# Mutating a nanobody against an Actinoplanes DUF4375 protein

The target is a DUF4375 domain-containing protein from Actinoplanes: MNGLDTIWNQACDYGADGEVPQGTPPGIEHLASLLRVYNSAMGGGLGFALEVNEPFRVRNAIIALRYFELGEAADFLQDVLDRSLNGESPDSLPSDEDFHRLVDDGPNPISRAFKAKAAKVPADFSRQ

The starting nanobody, numbered sequentially along its chain: EVQLVESGGGLVQAGGSLRLSCVASGITVSTHPLAWYRQPPGNERDWVATIRGDKTRYADSVKGRFTVSRDNAKNTLYLQMNSLEPEDTATYYCWDYKNYIWGQGTLVTVSS

Modelled complex:
Amino acid sequence: MNGLDTIWNQACDYGADGEVPQGTPPGIEHLASLLRVYNSAMGGGLGFALEVNEPFRVRNAIIALRYFELGEAADFLQDVLDRSLNGESPDSLPSDEDFHRLVDDGPNPISRAFKAKAAKVPADFSRQ
Amino acid sequence: EVQLVESGGGLVQAGGSLRLSCVASGITVSTHPLAWYRQPPGNERDWVATIRGDKTRYADSVKGRFTVSRDNAKNTLYLQMNSLEPEDTATYYCWDYKNYIWGQGTLVTVSS
Repeated sequence: MNGLDTIWNQACDYGADGEVPQGTPPGIEHLASLLRVYNSAMGGGLGFALEVNEPFRVRNAIIALRYFELGEAADFLQDVLDRSLNGESPDSLPSDEDFHRLVDDGPNPISRAFKAKAAKVPADFSRQ
Repeated sequence: EVQLVESGGGLVQAGGSLRLSCVASGITVSTHPLAWYRQPPGNERDWVATIRGDKTRYADSVKGRFTVSRDNAKNTLYLQMNSLEPEDTATYYCWDYKNYIWGQGTLVTVSS
């Protein structure tokens, strides 16, 4: 499928916008939601990602992780979000390194999961 | 409106050096977490380096070769790139984590 890199980079832009155009395929919308939070976490750490993303955006990223079949990472991020909303200090939250192992260990697991999902369900990444 | 404008890209030989600039308007670079990302041709946009306050972070692939810095008087973010390799060929983007704004990018080509 030519253009998987194009889809990834479009999703980076949509994630930055905080919204997708009407008619955007659901796989691209999930990727955009995920990359908004993932890029924040890569750049500044998980505590920073929670600081600059409203809780609903983190919840959308969790949904996207489950869509991409990254359930362990989704459970991890859900636990972190729940603790943060319950007032736990960023210093007491699970470590950035633990999260990065789930989403960035060796070859990029999110990129692999995206490509696998796009191959399995191409309709979710194609305009009708 | 917040705007980030990258410049300084070009063609450079492997082993060479290049400094990229990102001029900001509508924000103050000293108070905003800022980053460099890059998009290699036919590849995904990836994080390169972040500066937040007096702290910096780098992707493993550039650590020791690239340095992010800023000039508050010029409201400009810099990326000093040394010991460049062909794998560093990419469009480089400046990013503001607070406003979620990308720059338009500047192309760096590293030849063998």

All structures and binding outcomes here are computed predictions, not measurements.

## CDR3 and CDR2

Round 1 makes p.Tyr97Gln in the binder's CDR3, where the tyrosine lies against the target's Ser40, Gly43 and Phe48. The predicted outcome is a decline in binding. The complex cannot be modelled reliably, but a flexible amide may be a poor substitute for a ring on this surface.

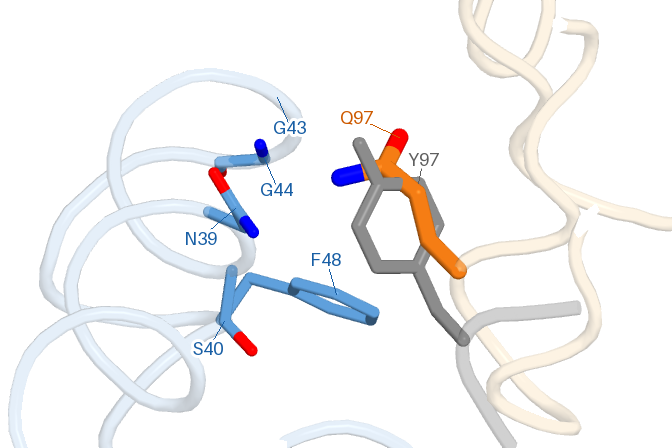
Close-up of p.Tyr97Gln (old side chain gray, new orange) with target Ser40, Gly43 and Phe48 in blue. Dashes in these pictures mark polar contacts in a single prediction; the text goes by what most predictions agree on, which may be fewer bonds.

Round 2 tries p.Arg57Lys in CDR2, where the arginine only grazes target residues Ala41 to Gly45 and His100. This renders the modelled binder less sticky. No trustworthy arrangement emerges, though positive charge alone appears insufficient here.

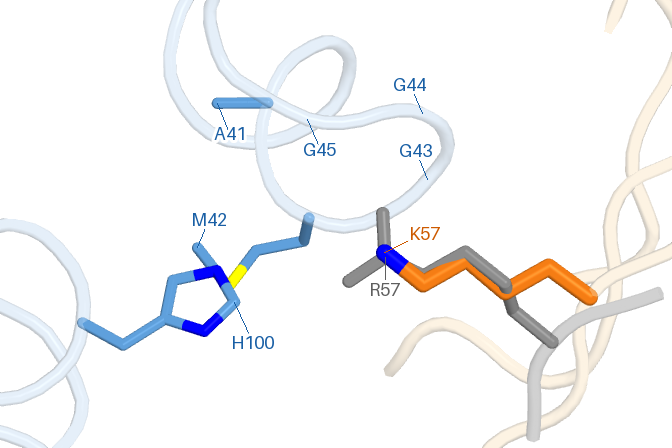
Position of p.Arg57Lys beside target Ala41 to Gly45 and His100.

Round 3 introduces p.Tyr100Pro in CDR3. The tyrosine contacts target Ala16, Arg36 and Val52, and hydrogen bonds to Asn53 and the Val52 backbone. Predicted binding is essentially unaltered, and tyrosine stays. Proline retains only the Ala16 contact, suggesting that the hydrogen bonds contribute little net benefit.

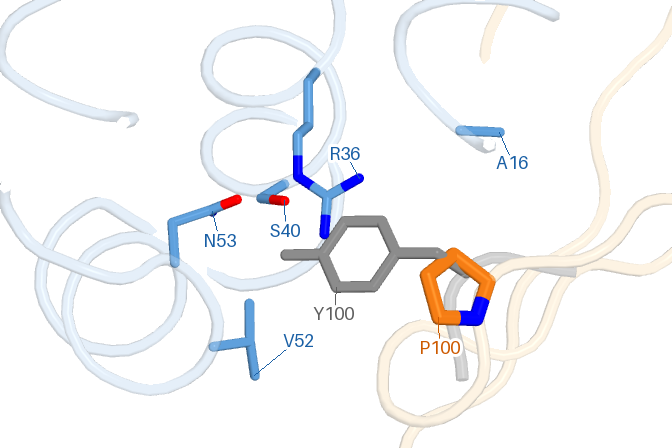
Site of p.Tyr100Pro with target Ala16, Arg36, Val52 and Asn53.

Round 4 makes p.Arg57Gln, again replacing the arginine that skims target Ala41 to Gly45 and His100. The computed result is weaker binding, with no dependable structure. Since lysine also falls short, arginine's reach or guanidinium group may matter, although its faint contacts hardly explain why.

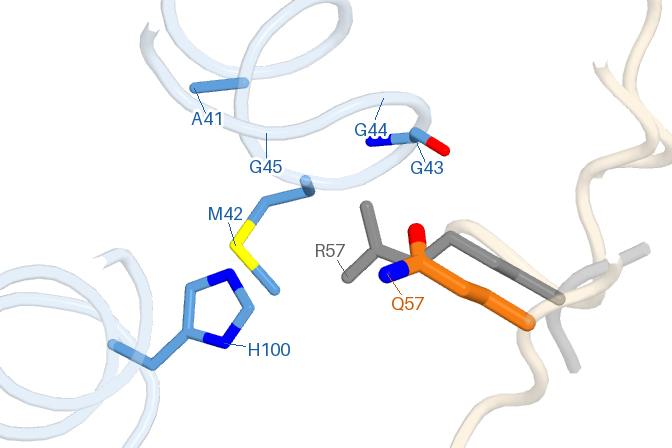
View of p.Arg57Gln near target Met42, Gly43 and His100.

Round 5 tests p.Arg52Tyr in CDR2, where the arginine rests on target Phe48. The binder is predicted to become less sticky. Its placement is uncertain, but losing a cation's attraction to that aromatic ring is one possible cause.

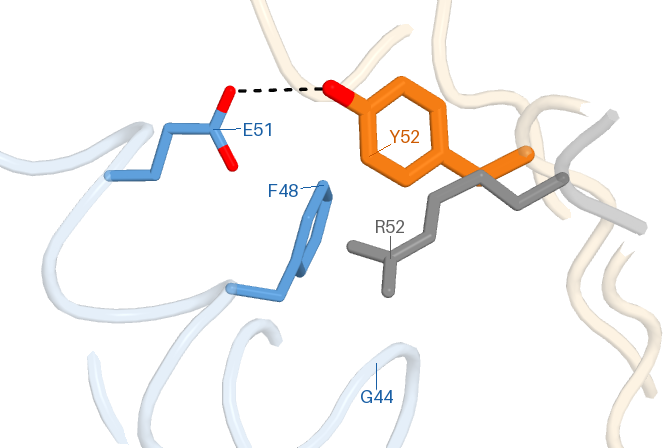
Close-up of p.Arg52Tyr with target Gly44, Phe48 and Glu51.

Round 6 tries p.Tyr97Lys, removing the ring from target Ser40, Gly43 and Phe48. This reduces predicted binding and yields no credible complex. A long, charged side chain probably suits this uncharged patch poorly, and the starting sequence remains the best design so far.

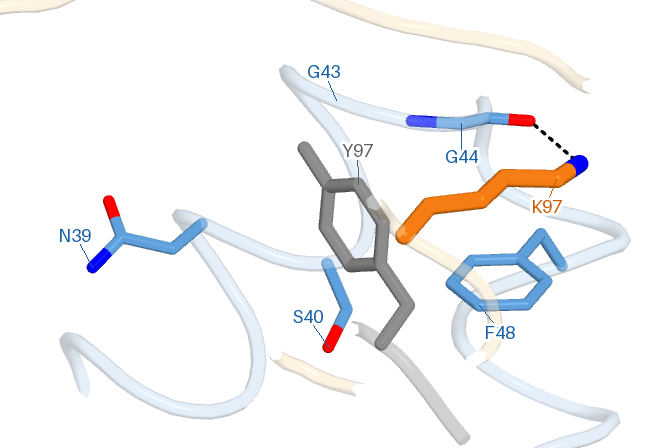
Position of p.Tyr97Lys beside target Ser40, Gly43 and Phe48.

Round 7 makes p.Tyr97Ser at the same contact with target Ser40, Gly43 and Phe48. The predicted outcome is an improvement, and serine is carried forward. It still touches Gly43 and Phe48. Binder Pro33 now reaches target Gly44, while binder Thr50 and Trp95 hydrogen bond to the backbones of target Met42 and Asn39, respectively. Binder Arg45 loses its backbone bond to target Asn9. A small residue may let its neighbours settle closer to the target helix.

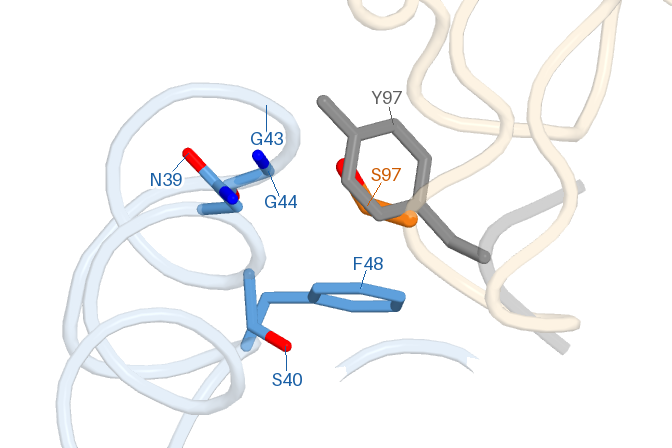
Site of p.Tyr97Ser with target Asn39, Ser40, Gly43 and Phe48.

## CDR1 and CDR3 around the target's Phe48

Round 8 introduces p.Pro33Val in CDR1, where proline sits against target Gly44 and Phe48. The modelled binder becomes far less sticky, with no reliable docking. Proline's compact ring may fit this spot while holding the loop in shape.

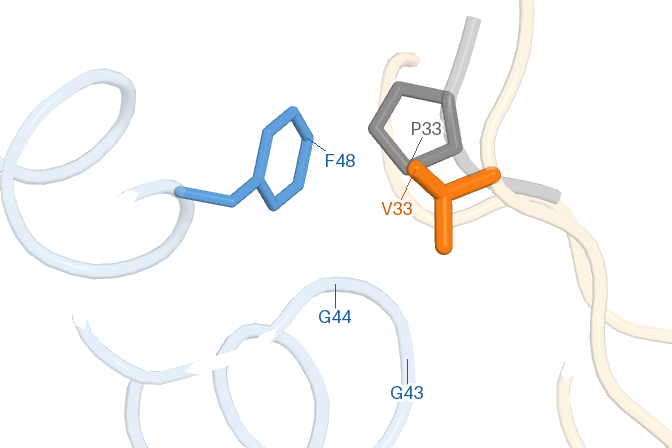
View of p.Pro33Val near target Gly43, Gly44 and Phe48.

Round 9 tests p.Ser97Asn, replacing the serine that meets target Gly43 and Phe48. Predicted binding drops sharply. No convincing complex results, but even modest extra bulk may disturb the fit that serine allows.

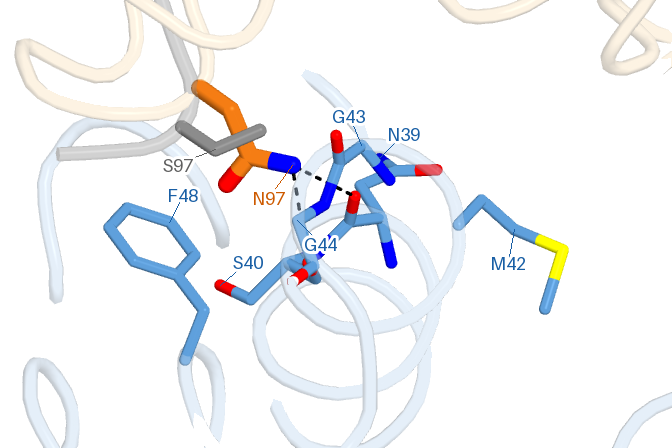
Close-up of p.Ser97Asn with target Ser40, Gly43 and Phe48.

Round 10 makes p.Ser97Ile, again at the contact with target Gly43 and Phe48. The computed outcome is a large decline, and the binding geometry is unresolved. Isoleucine could suit Phe48 chemically, but its branching may crowd the helix backbone.

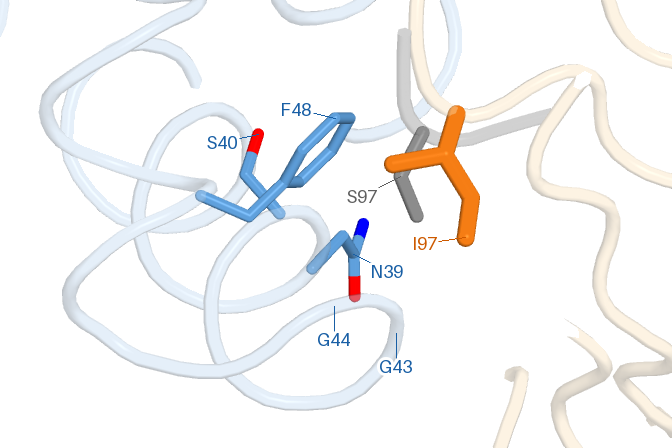
Position of p.Ser97Ile beside target Ser40, Gly43 and Phe48.

## CDR3 from Ser97 to Tyr100

Round 11 tries p.Tyr100Phe, removing the hydroxyl from a residue that touches target Ala16, Arg36 and Val52 and hydrogen bonds to Val52 and Asn53. The binder is predicted to be stickier, making this the best design so far. Phenylalanine lies against all those residues without the hydrogen bonds. Binder Arg45 gains a hydrogen bond to target Asn9, and binder Trp102 to the target's Cys12 backbone. The ring probably preserves packing that proline gives up, without the cost of stripping water from a hydroxyl.

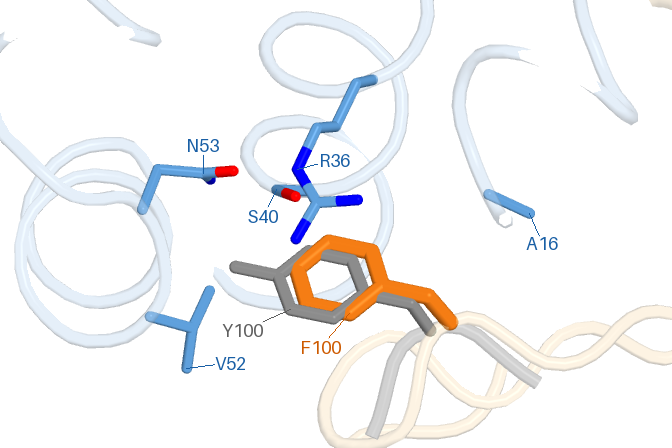
Site of p.Tyr100Phe with target Ala16, Arg36, Val52 and Asn53.

Round 12 repeats p.Ser97Asn, now alongside Phe100, with serine still touching target Gly43 and Phe48. The mutation reduces predicted binding, so serine stays. Asparagine keeps those contacts and hydrogen bonds to the target's Ser40 backbone. Binder Tyr37, Arg45 and Trp47 gain polar interactions, while Trp102 loses its bond to target Cys12. These gains make the decline hard to explain from contacts alone.

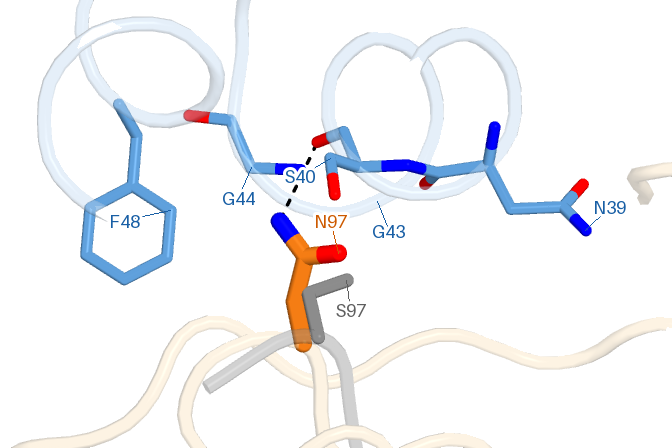
View of p.Ser97Asn near target Asn39, Ser40, Gly43 and Phe48.

Round 13 makes p.Lys98Glu in CDR3, where lysine leans on target Phe48. The predicted outcome is better binding, and glutamate joins the best design so far. It keeps the Phe48 contact. Elsewhere, binder Arg45 forms a salt bridge with target Asp13, and binder Glu44 loses packing against target Ser111. Glutamate gains no charged partner itself, so the benefit may be indirect.

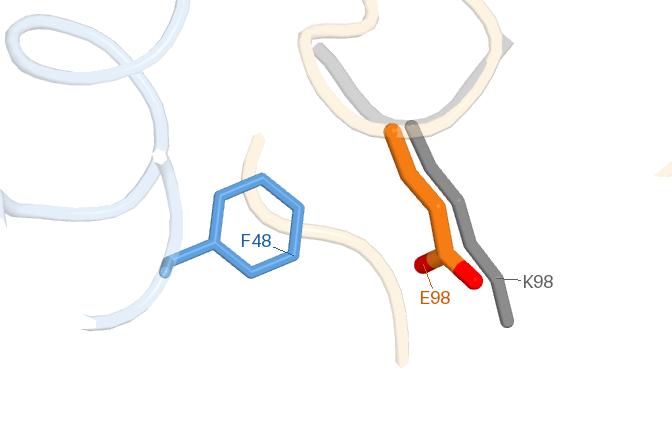
Close-up of p.Lys98Glu with target Phe48.

## The surface facing the target's Gly43 and Phe48

Round 14 introduces p.Leu34Asn in CDR1, where leucine just brushes target Gly43. The modelled binder is about as sticky as before, and leucine is retained. Asparagine hydrogen bonds to the Gly43 backbone, and binder Asp60 is no longer close to the like-charged target Asp105. However, binder Pro33 loses contact with target Gly44 and Phe48, so gains and losses may cancel.

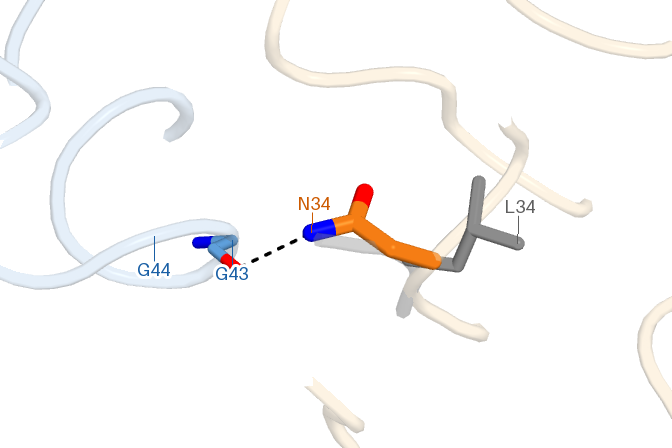
Position of p.Leu34Asn beside target Gly43 and Gly44.

Round 15 tests p.Ala35Leu in CDR1, where alanine makes only marginal contact with target Gly43. This reduces predicted binding. Leucine presses against target Met42 and Gly43, and binder Pro33 shifts from Gly44 to Gly43. Binder Ser97 loses target Gly43, and binder Arg57 loses its packing on target His100. The added bulk seems to displace its neighbours.

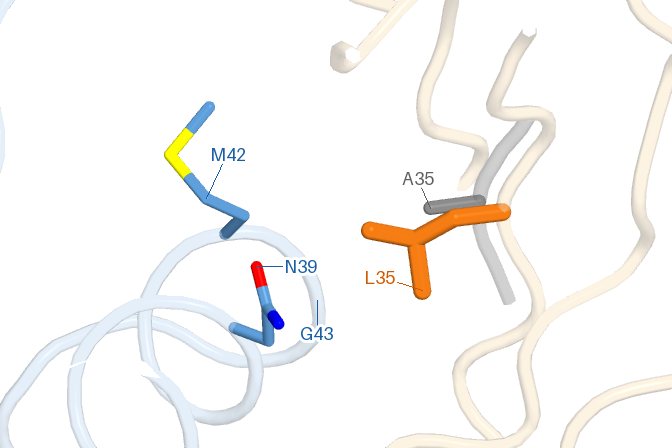
Site of p.Ala35Leu with target Asn39, Met42 and Gly43.

Round 16 makes p.Ser97Trp where serine meets target Gly43 and Phe48. The computed outcome is a steep decline, with no reliable structure. The indole is probably too bulky for the fit around serine. Size cannot be the whole story at this position, since tyrosine outperforms glutamine and lysine.

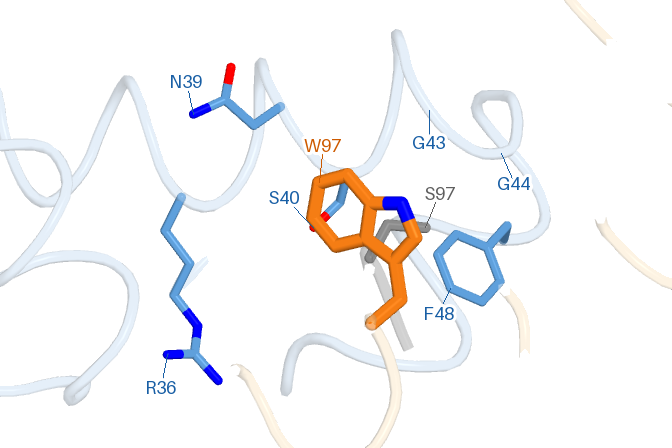
View of p.Ser97Trp near target Asn39, Ser40, Gly43 and Phe48.

Round 17 tries p.Glu98Ile, replacing the glutamate lying against target Phe48. The binder is predicted to be much less sticky. Isoleucine still touches Phe48, so the contacts do not explain the loss. Its branching or lack of charge may affect the loop's shape or hydration.

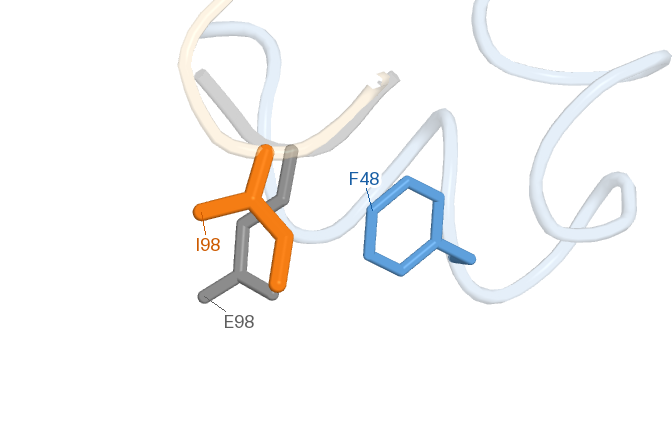
Close-up of p.Glu98Ile with target Phe48.

## What the target wants from a binder

The best design overall combines p.Tyr97Ser, p.Lys98Glu and p.Tyr100Phe. It is predicted to bind far better than the start, with a confidently modelled interface: EVQLVESGGGLVQAGGSLRLSCVASGITVSTHPLAWYRQPPGNERDWVATIRGDKTRYADSVKGRFTVSRDNAKNTLYLQMNSLEPEDTATYYCWDSENFIWGQGTLVTVSS

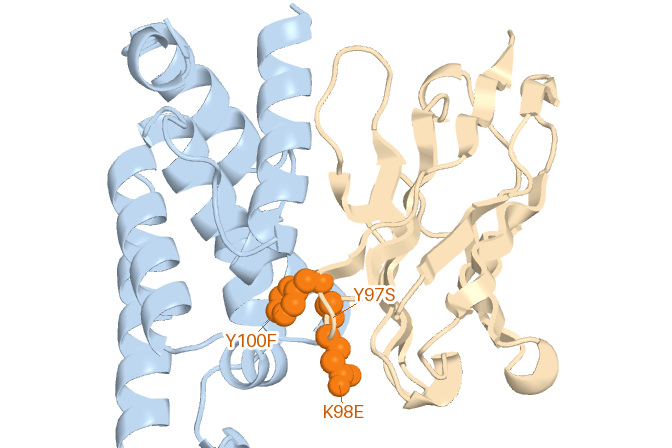
The whole final complex, target pale blue and binder pale orange, with side chains that differ from the start as orange spheres.

The predictions favor compact binder residues around the target's Gly43, Gly44 and Phe48: Pro33, Ala35 and especially a small serine at 97. They prefer glutamate at 98 to lysine or isoleucine, and a hydroxyl-free aromatic ring at 100 against target Ala16, Arg36, Val52 and Asn53.

They also favor keeping the CDR2 arginines. In the final model, Arg52 forms a salt bridge with target Asp96, and Arg57 hydrogen bonds to target His100. Other binder residues contribute but remain untested: Glu44 and Arg45 pair with target Lys115 and Asp13, while Tyr37, Trp47, Thr50, Trp95 and Trp102 cover target Cys12, Ala16, Asn39, Met42 and Gly43.

The predictions argue against adding bulk at binder positions 35 and 97 or putting valine at 33. They also caution against chasing hydrogen bonds, since asparagine makes a new one at either 34 or 97 without improving predicted binding.